The starting design is a 70-residue minibinder that lies against a leucine-responsive regulatory protein from Bacteroidota, pairing its fourth strand with a strand of the target.

Target: MELDGIDLKLLRLLQQDASLSNKELSFELNKSIAAVHERVKKLKRLGYIKKTVAILDRHKIGIGLISFSQVFLKAHTFEVLNEFEKEVAKFPEVMECYQMAGSYDFMLRIATKDMDAYHIFLRHKLAVLPQVNTVQTYFVLSETKSETAYPL

Starting binder: MMEFLEKKGAVLVEVKVTKKERTEKYVYADDDPDDDDPGGKRYLFYEAYPVFDMKGNLLSFVLDTKIEFN

In silico complex, binder last:
């Protein structure tokens, strides 16, 4: 049996605030604390809830620039794609890496202190990769919405 | 962003103006004084495309990086 309506409501609540206690969740769901506890345990065990992390205010920690880089590789063989992915995964500046169906091969979301730090990253880490042909980067001017919660 | 281009010595090579926007193209390259790299010499060439509204506000900034070997 897949997720029921209570499981979905639990996931909705926890995506918004994972610090909610079993007591707080039981009140919202009109279920016993024990029932909530067992449902959350199940959702974690089955992998619907992958992990819990703090979400930081990037400006307060000095991450002033978000960039999106479109990367075009020299070749599109599985080996070239896989080796690029492996190398990019090592870079802490790369928050997200997506293989794209389109004119470029990868989209990277990159977080750095400022433009100088981005350029150092580009020059010393990204552009030195032997698979890379061209990088086209767009710089974020403002962030209206940045959500981790999926629509349920 | 424009201060960064000035620091890099970027050269304005193209301007396109419409009723709503001014698009500029800058080019620059990094100097690489280390010629003794045994893996070959890699040159990075940059094209930057700031776009402004007619009041001069920055609407977008794209940096295009091309890698060449000589």

Binder residues F61, L63 and T65 make backbone hydrogen bonds to target F139, T137 and V135. Alongside, the binder's first helix and its second and third strands meet a helical stretch of the target, from M115 to V128. All structures and outcomes here are computed predictions, not laboratory measurements.

## Step 1: L44F/L63V

L44F/L63V reduces predicted binding relative to the start, which remains the running best. Binder L44 rests against target R123 and A127, and L63 against target F139. The variant cannot be placed reliably; the bulkier phenylalanine, the shorter valine or both may fit poorly.

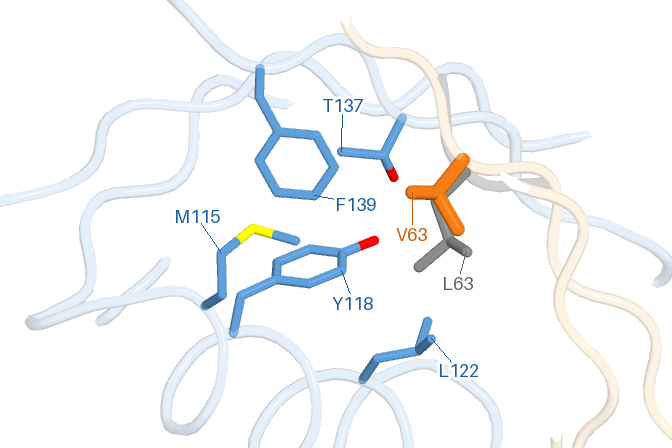
L63V near target Y118, T137 and F139, with the old side chain gray, the new one orange and target residues blue. Each close-up shows one of several predicted models, with close polar atoms joined by dashes; some don't hold up in repeat predictions, and the text doesn't count them.

## Step 2: Y28F

With Y28F, computed binding goes up. Removing the hydroxyl costs this second-strand residue its hydrogen bond to target H119, but binder K8, D30 and Y46 each gain one to that histidine. The hydroxyl may have been competing with better partners. Y28F is carried forward.

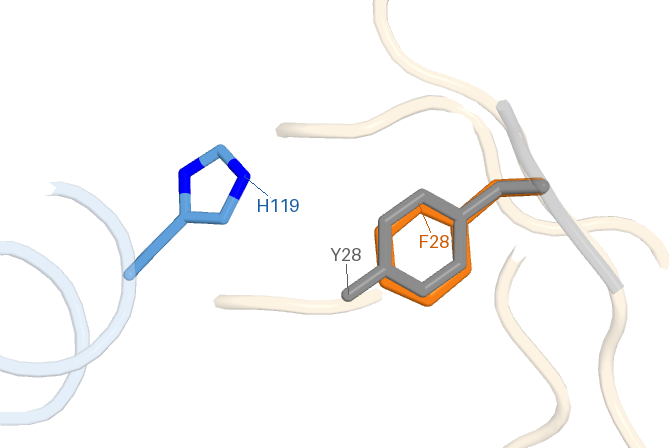
Y28F beside target H119.

## Step 3: R42I/I67N

R42I/I67N is expected to hurt badly. Binder R42 hydrogen-bonds to the target backbone at A127 and L129, while I67 sits against target A127 and V132. No dependable pose emerges afterward. Isoleucine cannot supply arginine's side-chain hydrogen bonds, and asparagine suits a nonpolar patch poorly, so either could be responsible.

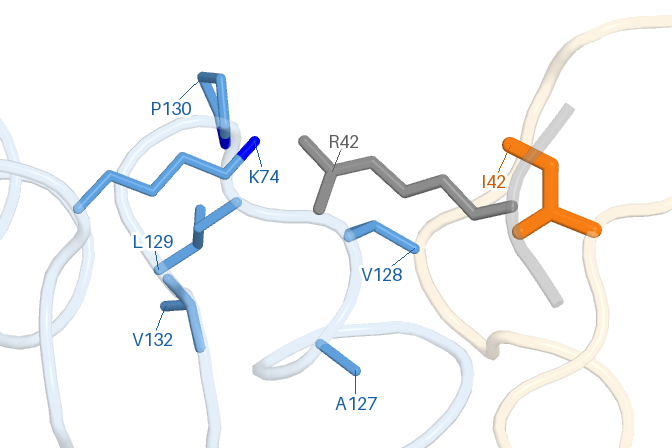
R42I laid onto the earlier pose, near target A127, V128 and L129.

## Step 4: F4S/F61M

Predicted binding falls sharply with F4S/F61M. In the binder's helix, F4 covers target M115 and H119; serine keeps the first contact, loses the second and hydrogen-bonds to target D116. Binder M61 preserves both backbone pairing and packing with target F139. The contacts point toward position 4, though two rings disappear together.

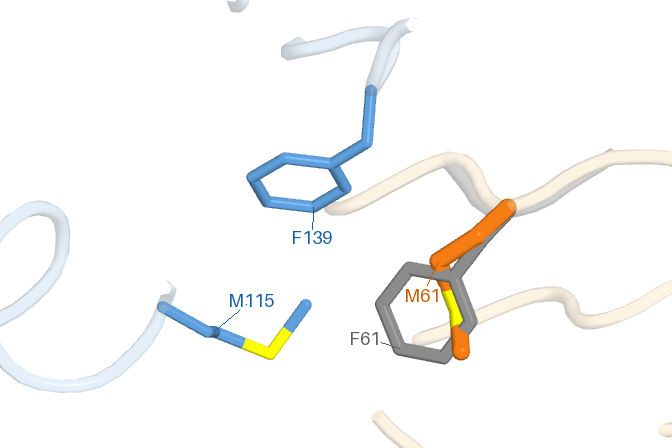
F61M with target M115 and F139.

## Step 5: F4I/L63K

F4I/L63K is expected to give a much weaker binder. It removes the ring lying on target M115 and H119 and puts a charge where leucine meets target F139. Burying lysine is probably costly, but the variant's placement is too uncertain to show new contacts.

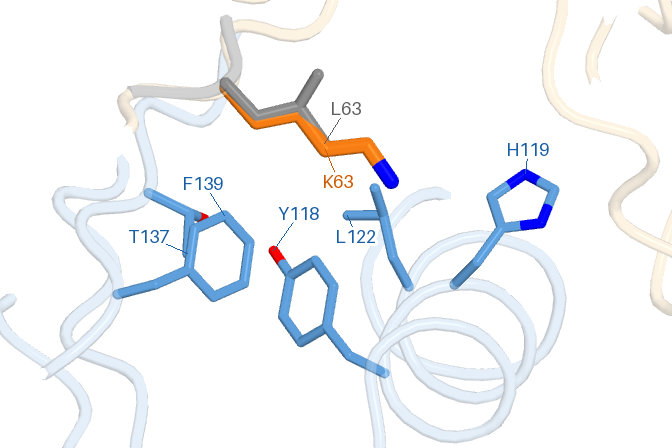
L63K laid onto the earlier pose, near target Y118, L122 and F139.

## Step 6: Y46Q

Computed binding goes down with Y46Q. The third-strand tyrosine hydrogen-bonds to target H119 and lies against both H119 and L122, whereas glutamine only grazes them. Among other shifts, binder D30 loses its salt bridge to target R123. A flexible polar group apparently cannot replace the ring's broad surface.

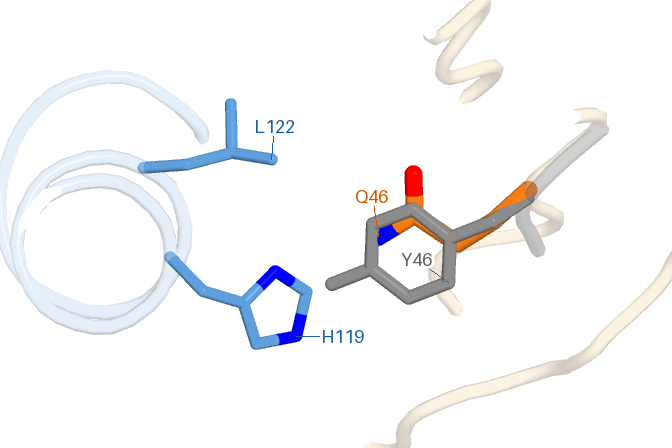
Y46Q beside target H119 and L122.

## Step 7: D35P/L63M

D35P/L63M improves predicted binding. Binder loop residue D35 has no lasting target contact, but proline settles against target V128. Methionine keeps leucine's contacts with target T137 and F139 and also reaches Y118. Elsewhere, binder D32 gains a salt bridge to target R123. Added nonpolar contact from either substitution could explain the gain, and both join the running best.

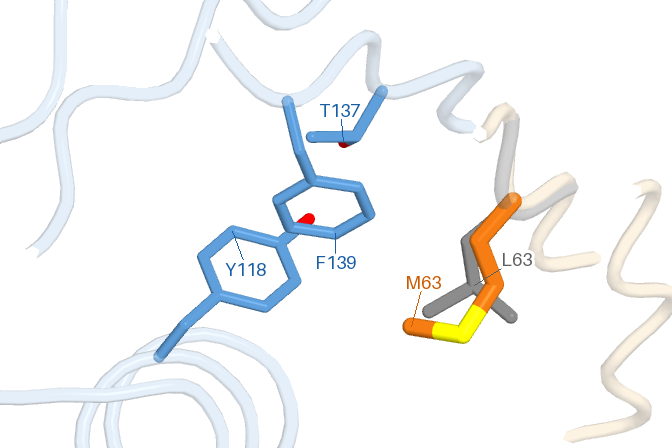
L63M among target Y118, T137 and F139.

## Step 8: D31V/D36H

D31V/D36H is expected to help. Binder position 31 only brushes target R123 before and after. In the loop, histidine replaces an unengaged aspartate, hydrogen-bonding to the backbone of target V128 and resting on P130. That foothold is the likelier explanation, although it is not tested alone. Both substitutions are kept.

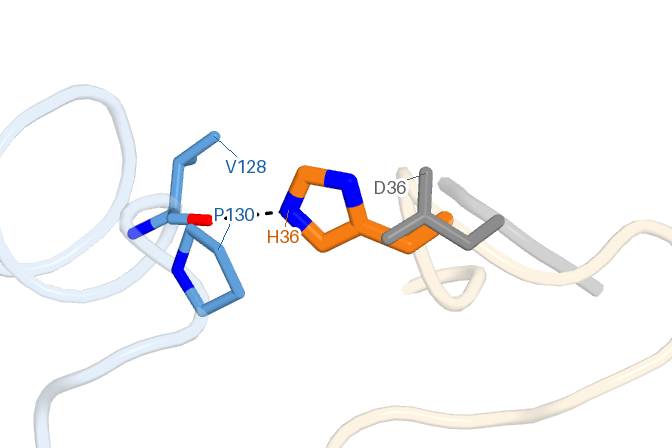
D36H with target V128 and P130.

## Step 9: K7N/T65W

K7N/T65W greatly reduces predicted binding. The binder's helix loses the salt bridge from K7 to target D116. Tryptophan keeps threonine's backbone pairing and spreads from target L122 onto L126, A127, V132 and V135. More contact need not mean better fit: the ring may crowd the site, or the lost charge pair may outweigh it.

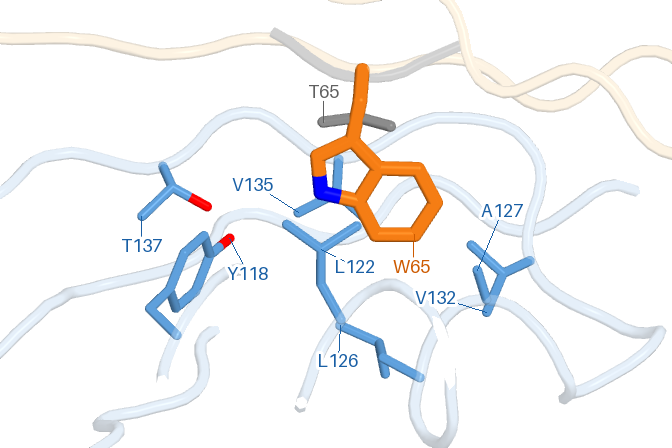
T65W among target L122, L126, A127, V132 and V135.

## Step 10: F61L/D64N

Predicted binding is essentially unchanged by F61L/D64N, and the running best stays. On the fourth strand, leucine holds on to target F139 but loses M115, while asparagine touches target Q136 without aspartate's hydrogen bond. Both lost interactions seem dispensable.

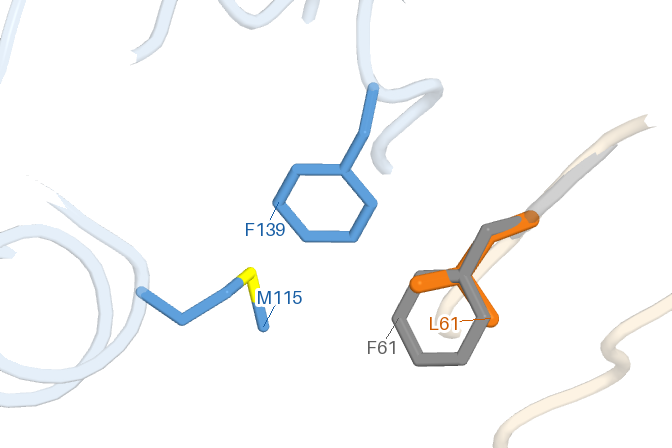
F61L near target M115 and F139.

## Step 11: D32W/M63T

Computed binding drops steeply with D32W/M63T. Binder D32 gives up its salt bridge to target R123, and position 63 loses target Y118 and F139 along with its backbone bond to T137. Neither replacement makes stable contact. Binder D30, H36 and R42 also lose hydrogen bonds, suggesting a wider disturbance.

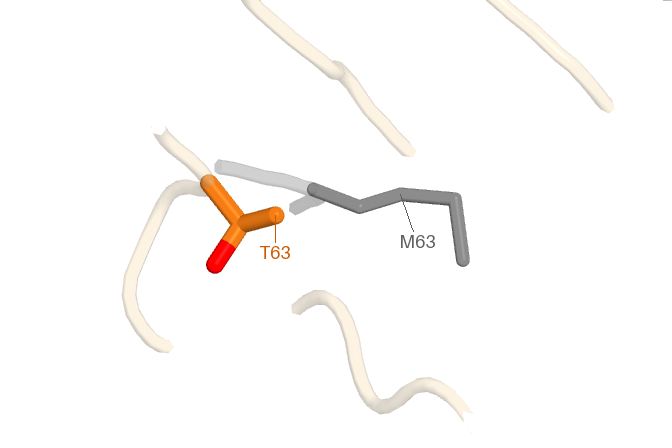
M63T, with the old binder laid onto the new pose and no target residue close enough to draw.

## Step 12: R42D

R42D is expected to weaken binding severely. The binder's arginine hydrogen-bonds to the backbone of target R123 and A127, despite sitting near R123's positive charge. With aspartate, no convincing bound arrangement is found. Reach and hydrogen-bond donation probably matter more here than having an opposite charge.

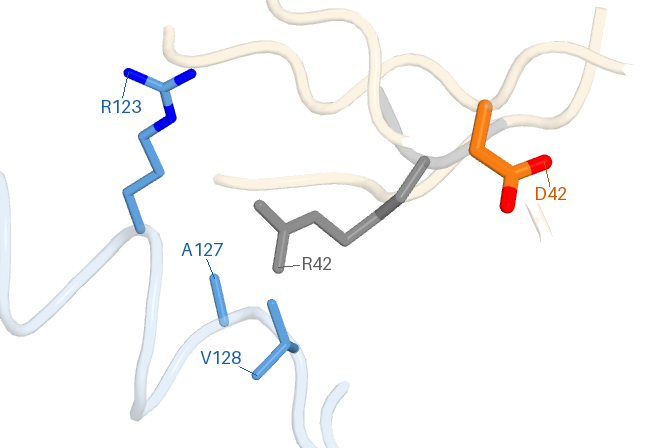
R42D near target R123, A127 and V128.

## Step 13: V62M/M63L

V62M/M63L leaves computed binding about level and is not kept. Binder M62 lies on target Q136 and Y138, as valine does. Leucine at 63 retains target T137 and F139 but loses Y118. That contact may be optional, which hints that proline contributed in step 7, unless M62 compensates here.

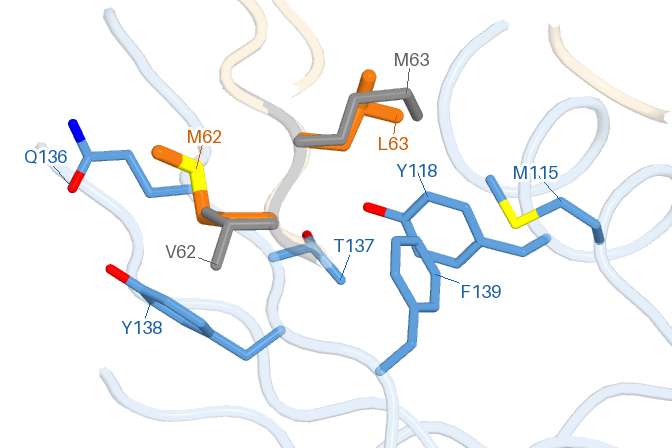
V62M and M63L with target Y118, Q136, Y138 and F139.

## Step 14: K66H

K66H makes little difference to predicted binding, so lysine stays. This fourth-strand residue hydrogen-bonds to target N133 and leans on T134; histidine hydrogen-bonds to T134 instead. One polar contact appears to stand in for another.

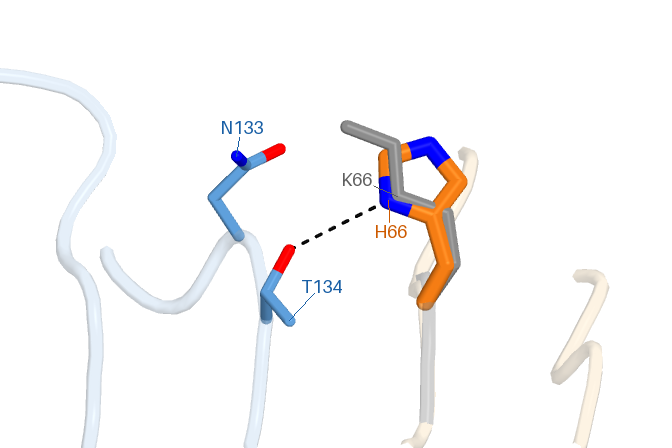
K66H beside target N133 and T134.

## Step 15: K7H/T65Y

A much weaker binder is predicted for K7H/T65Y. The salt bridge to target D116 disappears again. Tyrosine touches target L122, A127 and V135 but lacks threonine's backbone bond to V135. As in step 9, the effects of lost charge and added bulk cannot be separated.

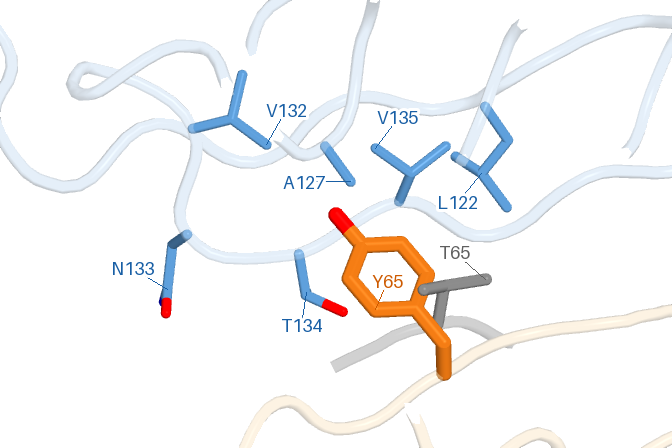
T65Y among target L122, A127 and V135.

## Step 16: L44Q/K66Y

L44Q/K66Y lowers computed binding. Glutamine only skims target R123 and A127, where leucine fits closely, and tyrosine hardly engages lysine's partners, target N133 and T134. Binder P35 and H36 also lose their hold on the target. Since position 66 tolerates histidine, the lost leucine is a plausible cause, though tyrosine may contribute.

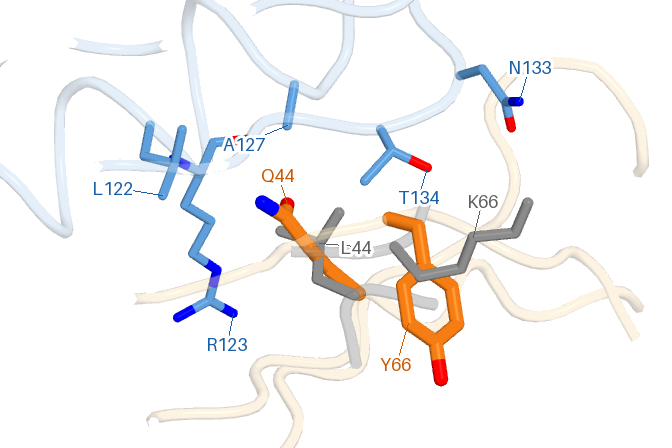
L44Q and K66Y with target R123, A127, N133 and T134.

## Step 17: K7R/L44S

Predicted binding is far lower with K7R/L44S. The variant has no trustworthy pose from which to read contacts. Arginine could in principle preserve lysine's salt bridge to target D116, so suspicion falls more on the small, polar serine replacing leucine against target R123 and A127.

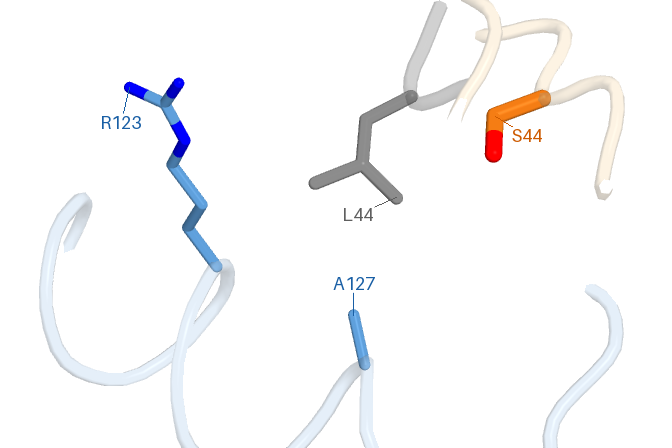
L44S laid onto the earlier pose, near target R123 and A127.

## Step 18: T65F/F69D

T65F/F69D is expected to hurt considerably. Binder F65 keeps the backbone pairing and extends its packing from target L122 to A127 and V135, while position 69 loses a faint contact with target K74. Binder H36 and R42 each lose a hydrogen bond to the target backbone, perhaps because the new ring displaces its neighbors. An effect of D69 cannot be excluded.

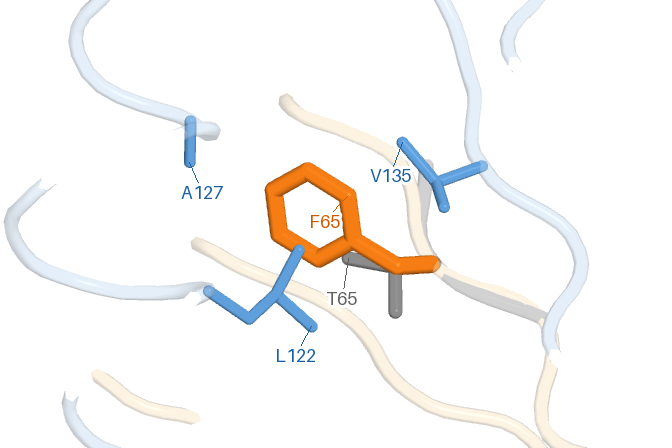
T65F with target L122, A127 and V135.

## Step 19: F4A

F4A reduces predicted binding. Phenylalanine spans target M115, D116 and H119, whereas alanine reaches only M115. A new salt bridge from binder K8 to target D116 apparently cannot make up for the missing ring.

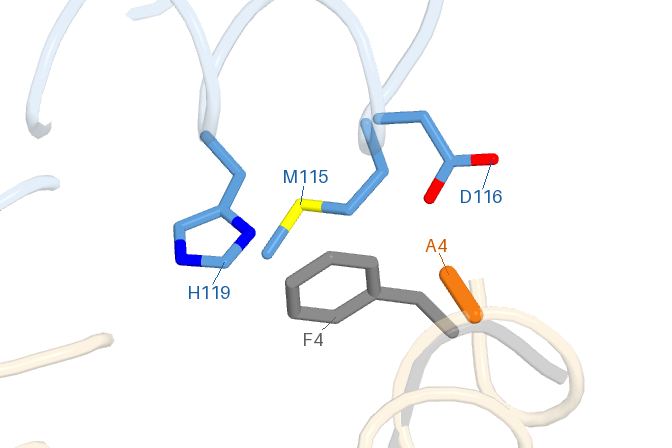
F4A beside target M115, D116 and H119.

## The resulting design

The overall best comes from step 8 and carries Y28F/D31V/D35P/D36H/L63M. Its predicted binding is much improved over the start, and its interface is modelled with confidence.

Final binder: MMEFLEKKGAVLVEVKVTKKERTEKYVFADVDPDPHDPGGKRYLFYEAYPVFDMKGNLLSFVMDTKIEFN

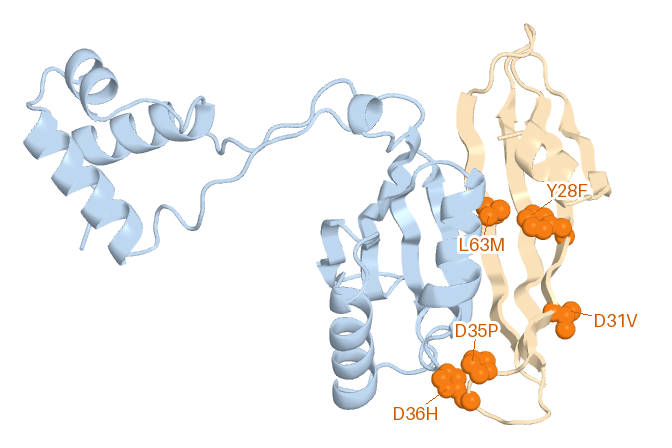
The whole final complex, with the target pale blue, the binder pale orange and side chains that differ from the start as orange spheres.

The predictions favor a binder strand paired with target N133 through F139. It carries methionine or leucine at 63, phenylalanine or leucine at 61, compact threonine at 65 and nonpolar isoleucine at 67. Binder positions 62, 64 and 66 appear more forgiving.

Against the target's helical stretch, they favor aromatic binder residues at 4 and 46, leucine at 44, and arginine at 42 to reach the target backbone. Binder K7 complements target D116, and binder D30 and D32 complement target R123. Phenylalanine is preferred to tyrosine at 28, and a loop bearing P35 and H36 extends the interface to target V128 and P130.

They disfavor replacing R42 with aspartate or stripping the rings from 4 or 46. Large aromatics at 65, polar residues at 44, and short or charged residues at 63 also look best avoided, although that evidence comes only from paired substitutions.